Scientist: This site mixes small hydrophobic patches with charges of both signs, so a binder has to cover the patches without stranding a charge. The target is a polymerase beta nucleotidyltransferase domain-containing protein from Verrucomicrobiota, and the binder is a nanobody, each numbered sequentially along its chain.

Target: MNALIQSDFMEMNRTTYDWPRPGRISRKEQLEAASEGARLLYAAGANRVWLFGSVAKGQMLGVHSDFDFATEDLPPERYFGCLGALLQRLPLPVDLVELESASETLRQRVLAEGIEMRHAD

Starting binder: QVQLVESGGGLAKPGGSLRLSCVATGTLSDPLIMGWYRQAPGKDRELVAEIIGESNTKYADSVKGRFTISRDDAKNAVYLQMSDLKSEDTAVYYCNIEAFLPGGGGGDLPPYWGQGTRVTVSS

Folding the sequences together gives this model.
Amino acid sequence: MNALIQSDFMEMNRTTYDWPRPGRISRKEQLEAASEGARLLYAAGANRVWLFGSVAKGQMLGVHSDFDFATEDLPPERYFGCLGALLQRLPLPVDLVELESASETLRQRVLAEGIEMRHAD
Amino acid sequence: QVQLVESGGGLAKPGGSLRLSCVATGTLSDPLIMGWYRQAPGKDRELVAEIIGESNTKYADSVKGRFTISRDDAKNAVYLQMSDLKSEDTAVYYCNIEAFLPGGGGGDLPPYWGQGTRVTVSS
Repeated sequence: MNALIQSDFMEMNRTTYDWPRPGRISRKEQLEAASEGARLLYAAGANRVWLFGSVAKGQMLGVHSDFDFATEDLPPERYFGCLGALLQRLPLPVDLVELESASETLRQRVLAEGIEMRHAD
Repeated sequence: QVQLVESGGGLAKPGGSLRLSCVATGTLSDPLIMGWYRQAPGKDRELVAEIIGESNTKYADSVKGRFTISRDDAKNAVYLQMSDLKSEDTAVYYCNIEAFLPGGGGGDLPPYWGQGTRVTVSS
């Protein structure tokens, strides 16, 4: 295995290890991070953005909590770029759901339980 | 063929000001994230400032209140206004732009980096 490749993995792991802080993220930090993620998705061209799942419900965070975002009209070719940028920048793991391709069950859950996020105001 | 060209670095005295500029040449489609990083001798590269979209900015604690990032998408440019310069601001400054590829080039948001511009702050 190439030493450069191994070094890149270790550097990436250090970066990921520094960002996610399970069990230490406050509610204020959750809300700030969710707003940052939504603004990124809006800047990338999404028409509507929701936060859903445990963070949207205000549930106490555990070691398995994620930011769950859903989008409407995000250009499909930008999905992986956006997911990568969110994972690099936010303090918890990120799920990103395109409502156009979501199952009907998941779409209904997002629309019923989600919080539609504000544009950058 | 996108190349980032930095300018505005140089020698400054403590308390002085510099304005860094970074302009993309070639075709740069839909920039999302623009930023400035710096690397002092013997240190790791660190984020100085970044801007996402029109007005979502973030600054390193060491430069808050002294540095201001701005962008001009019509020119594919990002700027760093540096004020109240200190010796610890001495570094090579690199601009970074993350932009979507034209025509949906695989869904990536590739980073583009400049070659760096040196800022030296000494009396």

Colleague: All structures and outcomes here are computed, and none is measured. Initially, binder Leu32, Ile52 and Phe100 cover a patch around target Leu40 and Ala44. Binder Asp30, Glu50 and Lys58 form salt bridges with target Arg78, Arg89 and Glu36, respectively.

Scientist: Does F100Y+D108G weaken or strengthen the predicted association?

Colleague: It weakens it greatly, so the starting binder stays. Phe100 in CDR3 lies against target Ala44 and Arg78, while Asp108 only grazes target Gly81. The variant has no reliable placement. Tyrosine's hydroxyl may suit that patch poorly, though the added glycine could also loosen the loop.

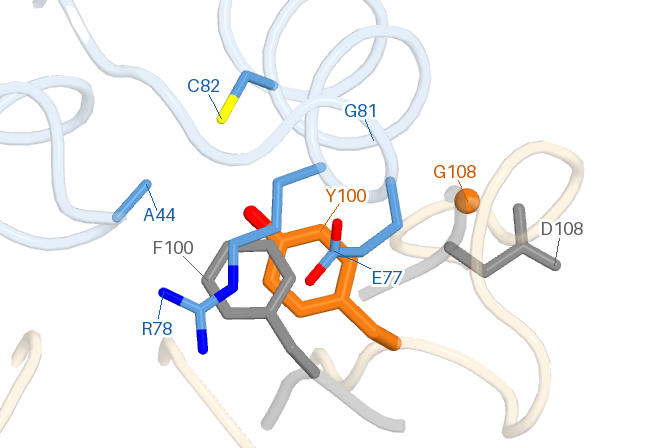
F100Y+D108G near target Ala44, Arg78 and Gly81, with old side chains gray, new ones orange and target residues blue. Dashes in these pictures mark polar contacts in a single prediction; the discussion ignores those that don't recur across predictions.

Scientist: Is I33T+E98Q+L101D a predicted upgrade?

Colleague: Yes, and it becomes the best design so far. In CDR3, Glu98 has no steady contact, whereas Gln98 hydrogen-bonds to target Arg89. Thr33 brushes that arginine, and position 101 stays out of contact. The binder shifts, letting its Glu50 bond to target Tyr17 and escape like-charged target Glu36. These polar pairings may help, but no mutation is isolated.

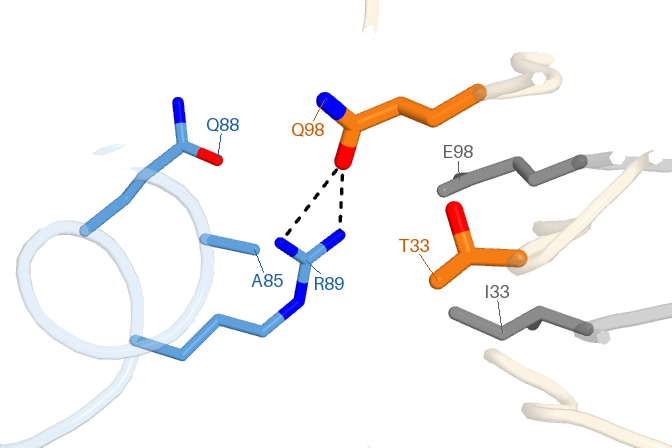
E98Q and I33T beside target Ala85, Gln88 and Arg89.

Scientist: Does E50M+G53D+G105H make the modelled association less stable?

Colleague: Yes, much less, so it is dropped. Methionine cannot reproduce the bonds from Glu50 in CDR2 to target Tyr17 and Arg89. Both glycines lie close to the target, where larger residues may crowd it. With no dependable pose, the cause stays uncertain.

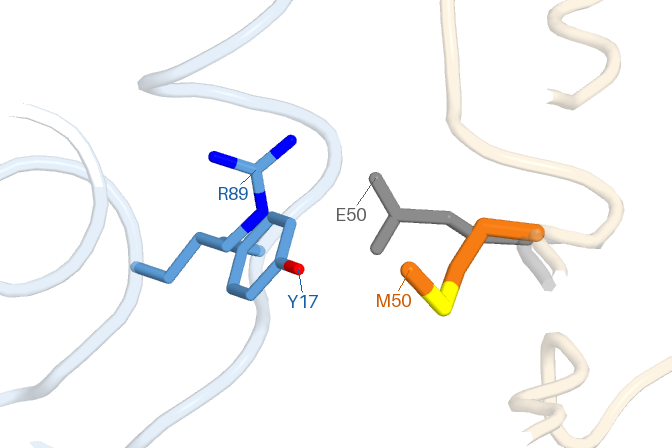
E50M overlaid on the earlier pose, near target Tyr17 and Arg89.

Scientist: Can D30H+K58N be regarded as beneficial in the predictions?

Colleague: No, it is severely detrimental and is discarded. It removes the charges that pair Asp30 in CDR1 with target Arg78, and Lys58 in CDR2 with target Glu36. No convincing complex emerges, suggesting that at least one bridge matters.

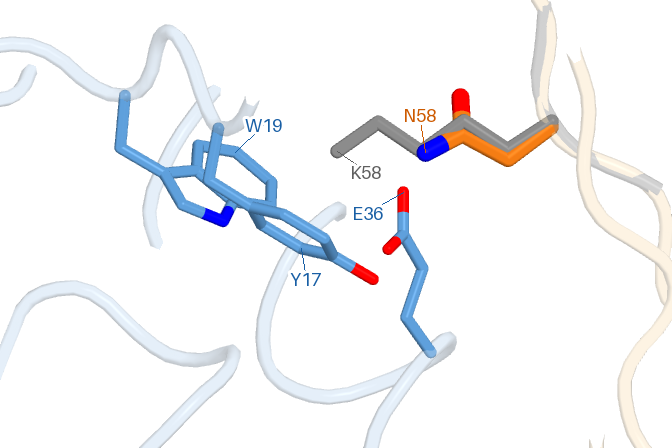
K58N overlaid on the earlier pose, near target Tyr17, Trp19 and Glu36.

Scientist: Is E50D+K58S tolerated without loss of predicted affinity?

Colleague: No, much is lost, and neither mutation is kept. In a shifted pose, the shorter Asp50 bridges target Arg39 and Arg89, but loses target Tyr17 and approaches target Glu36. Ser58 cannot pair with that glutamate as lysine does, so the acids may repel without compensation.

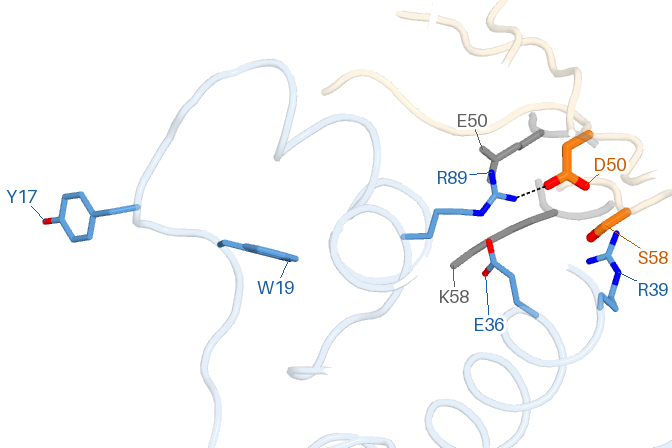
E50D+K58S among target Tyr17, Glu36, Arg39 and Arg89.

Scientist: Is E54R+G103V predicted to bind better, worse or the same?

Colleague: Better, making it the best design so far. Neither position, in CDR2 and CDR3 respectively, holds a steady contact before or after. Binder Ile52 gains packing against target Glu36 and Arg39, but other contacts disappear and binder Glu50 nears Glu36 again. The contacts offer no clear explanation.

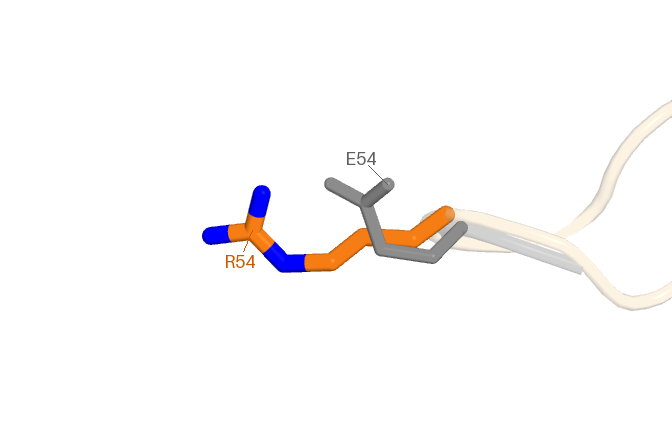
E54R, with no target residue close enough to draw.

Scientist: Does G106L+P110H strengthen or weaken the modelled association?

Colleague: It strengthens it, and both CDR3 mutations carry forward. Leu106 skims target Glu77, much as glycine does, and position 110 stays out of contact. Binder Thr33 even loses a hydrogen bond to target Arg89, so the contacts leave this gain unexplained.

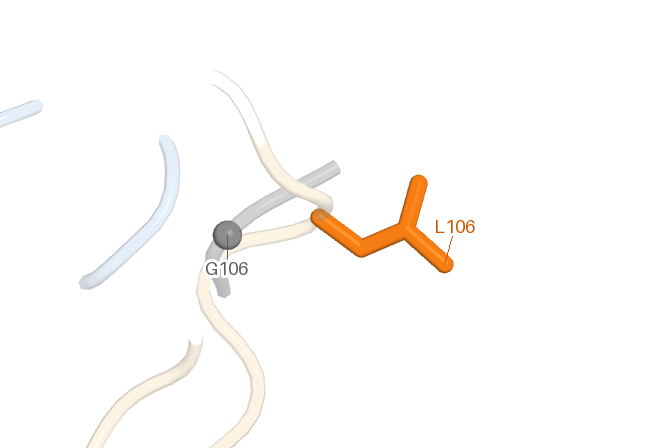
G106L with the old binder overlaid on the new pose and no target residue close enough to draw.

Scientist: Is L28I+P31I+L32M+N56S an upgrade in predicted binding?

Colleague: Yes, it is now the best design so far. In CDR1, Ile28 stays out of contact and Ile31 grazes target Ala43. Flexible Met32 keeps leucine's contact with target Leu40, trading target Ala43 and Ala44 for Ala85. In CDR2, Ser56 adds a hydrogen bond to target Arg39, which asparagine only rests against. The pose shifts, and binder Arg54, Ser55 and Ser56 all bond to the target's terminal Asp121. That network plausibly helps, though the four mutations share the credit.

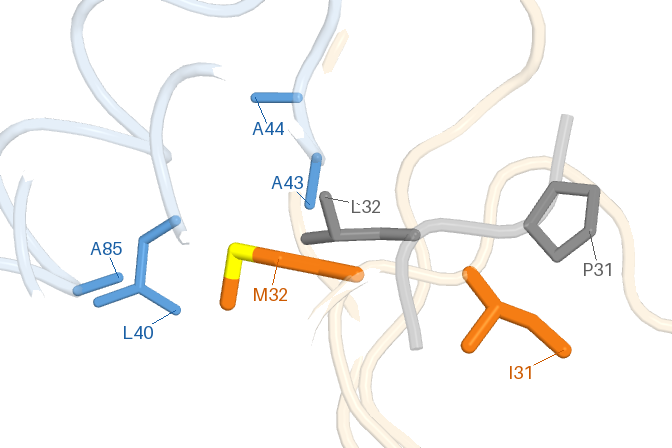
L32M and P31I beside target Leu40, Ala43, Ala44 and Ala85.

Scientist: Does V103N+L109T destabilize the predicted complex?

Colleague: Yes, greatly, so it is set aside. Val103 lightly contacts target Glu77 and Arg78, and Leu109 target Gly81 and Ala85. Of these, the polar replacements retain only Gly81. The binder shifts and its Arg54 and Ser55 release target Asp121, so these CDR3 residues may help position the whole interface.

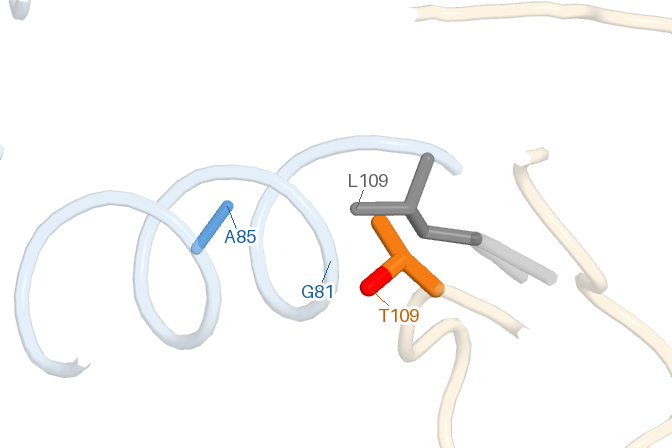
L109T near target Gly81 and Ala85.

Scientist: Is D30Y+S55N+Q98D+G105N predicted to benefit engagement?

Colleague: No, it is highly detrimental and is not kept. Tyr30 gains packing and a bond to the backbone of target Ala43, while Asp98 bridges target Arg14 and Arg89. However, the position 30 salt bridge goes, Asn55 loses target Asp121, and Asn105 loses a light contact with target Glu77. Backbone bonds from CDR3 also break as the binder moves. The new contacts apparently cannot compensate.

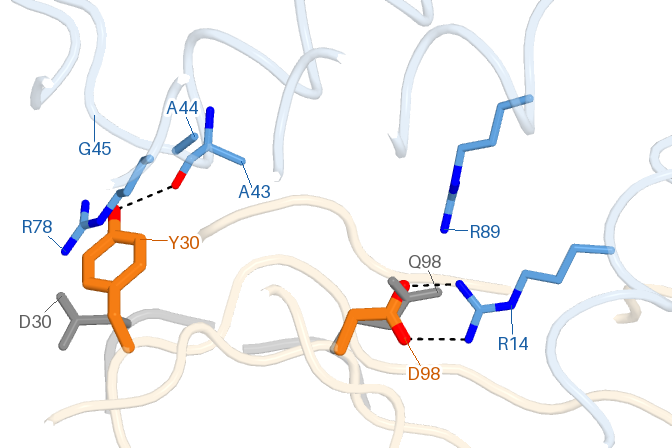
D30Y and Q98D among target Arg14, Ala43, Arg78 and Arg89.

Scientist: Is R54M+S55N+S56N+G104A tolerated, going by predicted affinity?

Colleague: No, affinity falls, so the best design so far stands. All three CDR2 positions lose their bonds to target Asp121, and Asn56 rests against target Arg39 and Ala120 without hydrogen bonding. Ala104 loses glycine's backbone bond to target Glu77. Small residues may let these loops approach more closely.

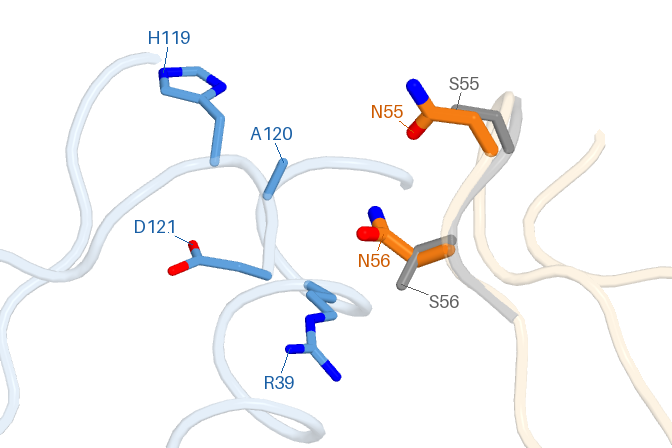
S56N and S55N near target Arg39, Ala120 and Asp121.

Scientist: How does I52H+G107V compare in predicted binding?

Colleague: It is far worse and is dropped, with no trustworthy pose. Ile52 nestles against target Arg39 and Leu40, where a polar ring may fit badly. Gly107 passes near target Glu77 and Arg78, where valine could crowd the loop.

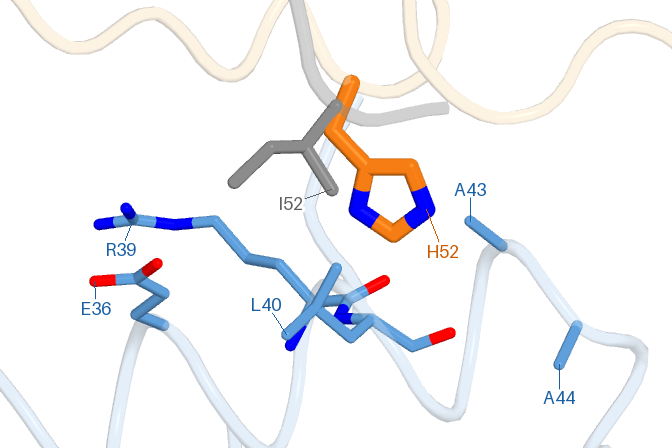
I52H overlaid on the earlier pose, near target Arg39 and Leu40.

Scientist: Does I52V+R54M weaken or strengthen the computed association?

Colleague: It weakens it, so neither mutation stays. Val52 preserves contact with target Arg39 and Leu40, but Met54 loses arginine's packing and backbone bond with target Asp121. That loss is the likelier cause, although the smaller valine could contribute.

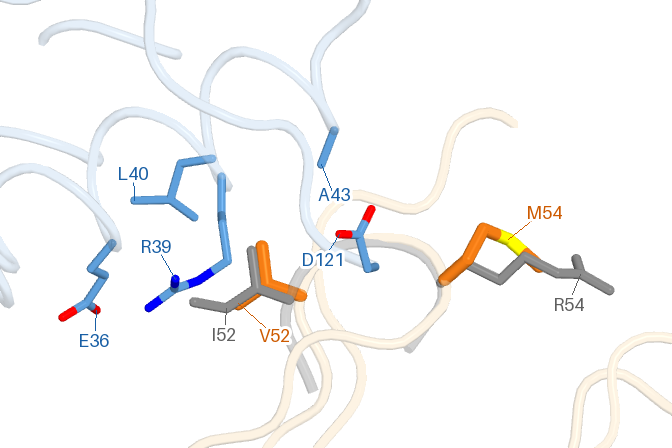
I52V+R54M near target Arg39, Leu40 and Asp121.

Scientist: Is T33I+Q98D+V103G a predicted upgrade on the best design so far?

Colleague: No, it is a steep downgrade and is discarded. Ile33 settles against target Leu40 and Asp98 bridges target Arg14, but both lose light contact with target Arg89. Gly103 gives up target Glu77 and Arg78. The pose shifts, breaking binder Arg54's bond to target Asp121. Again, a new salt bridge does not ensure a gain.

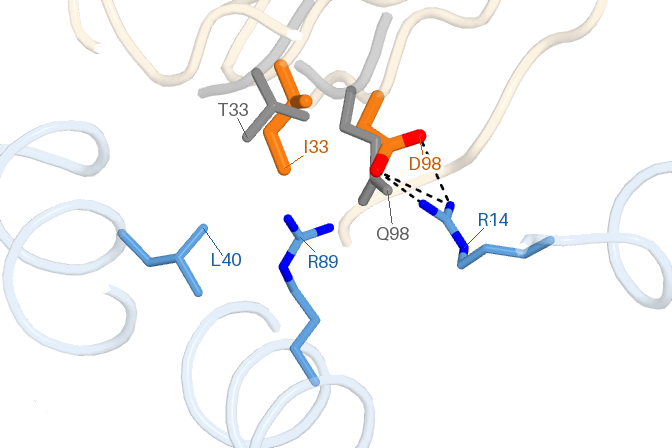
T33I and Q98D near target Arg14, Leu40 and Arg89.

Scientist: Does I52F+F100Y make the predicted association less stable?

Colleague: Yes, far less, and it is not adopted. No reliable complex forms. Phenylalanine may be too bulky for Ile52's place beside target Leu40. Phe100 now covers target Ala44, Arg78, Gly81 and Cys82, perhaps leaving no room for a hydroxyl. Both Tyr100 designs fare badly, but each has a second mutation.

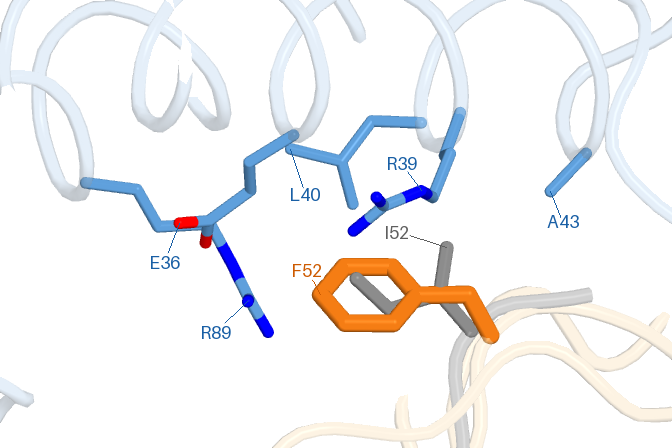
I52F overlaid on the earlier pose, near target Arg39 and Leu40.

Scientist: Can S55K+F100M be considered beneficial for modelled engagement?

Colleague: No, it is very detrimental, and the best design so far remains. The binder has no settled placement. Lysine could complement target Asp121, but may be too long to replace serine's close bonds. Methionine lacks the flat ring that Phe100 lays across its patch.

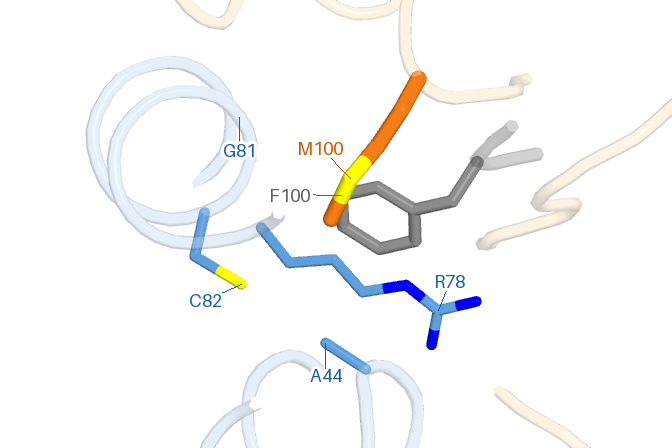
F100M near target Ala44, Arg78, Gly81 and Cys82.

Scientist: Is T33E+G53R+S55V+L109R tolerated without loss of predicted affinity?

Colleague: No, the loss is large, and it is dropped. No credible pose results. Valine lacks Ser55's hydroxyl for target Asp121. The other mutations put charges near nonpolar target residues: position 33 by Leu40, 53 by Ala43 and 109 by Ala85. Any could contribute.

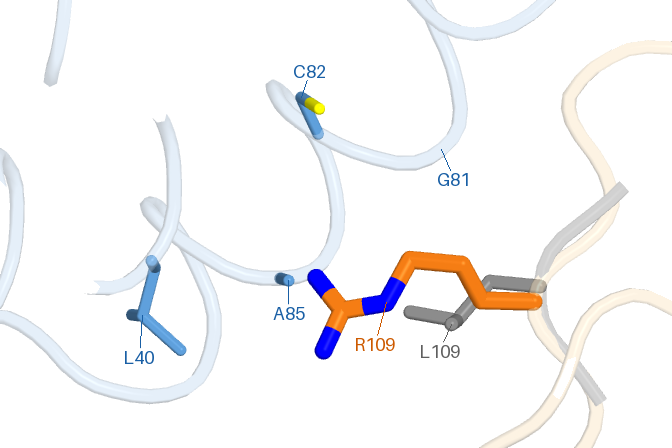
L109R overlaid on the earlier pose, near target Gly81 and Ala85.

Scientist: Which design is best overall?

Colleague: The one combining I33T+E98Q+L101D, E54R+G103V, G106L+P110H and L28I+P31I+L32M+N56S. Its interface is confidently modelled, and its predicted binding is far better than the starting binder's.

Final binder: QVQLVESGGGLAKPGGSLRLSCVATGTISDIMTMGWYRQAPGKDRELVAEIIGRSSTKYADSVKGRFTISRDDAKNAVYLQMSDLKSEDTAVYYCNIQAFDPVGGLGDLHPYWGQGTRVTVSS

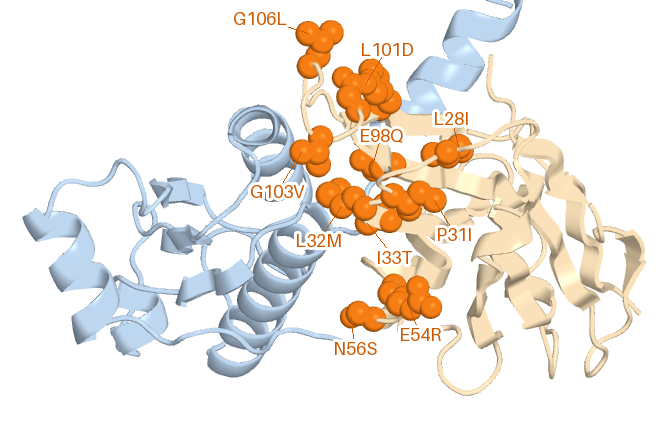
The final complex, with the target pale blue, the binder pale orange and changed side chains as orange spheres.

Scientist: What does this target want from a binder?

Colleague: The predictions favor a hydrophobic center, with binder Met32 and compact, aliphatic Ile52 against target Leu40, and Phe100 over target Ala44, Gly81 and Cys82. Around it, they favor acids at binder 30 and 50 for target Arg78 and Arg89, and Lys58 for target Glu36. Binder Arg54 and small, hydrogen-bonding Ser55 and Ser56 hold target Asp121. The CDR3 backbone bonds to target Glu77 and Arg78, and framework Arg45, Leu47 and Trp113 cover target Met12 and Tyr17.

The predictions disfavor rings at binder 52, replacing Phe100 or Ser55, enlarging the glycines at 53, 104, 105 and 107, putting polar residues at 109, and giving up existing salt bridges. Since every design changes several residues, these preferences remain inferences.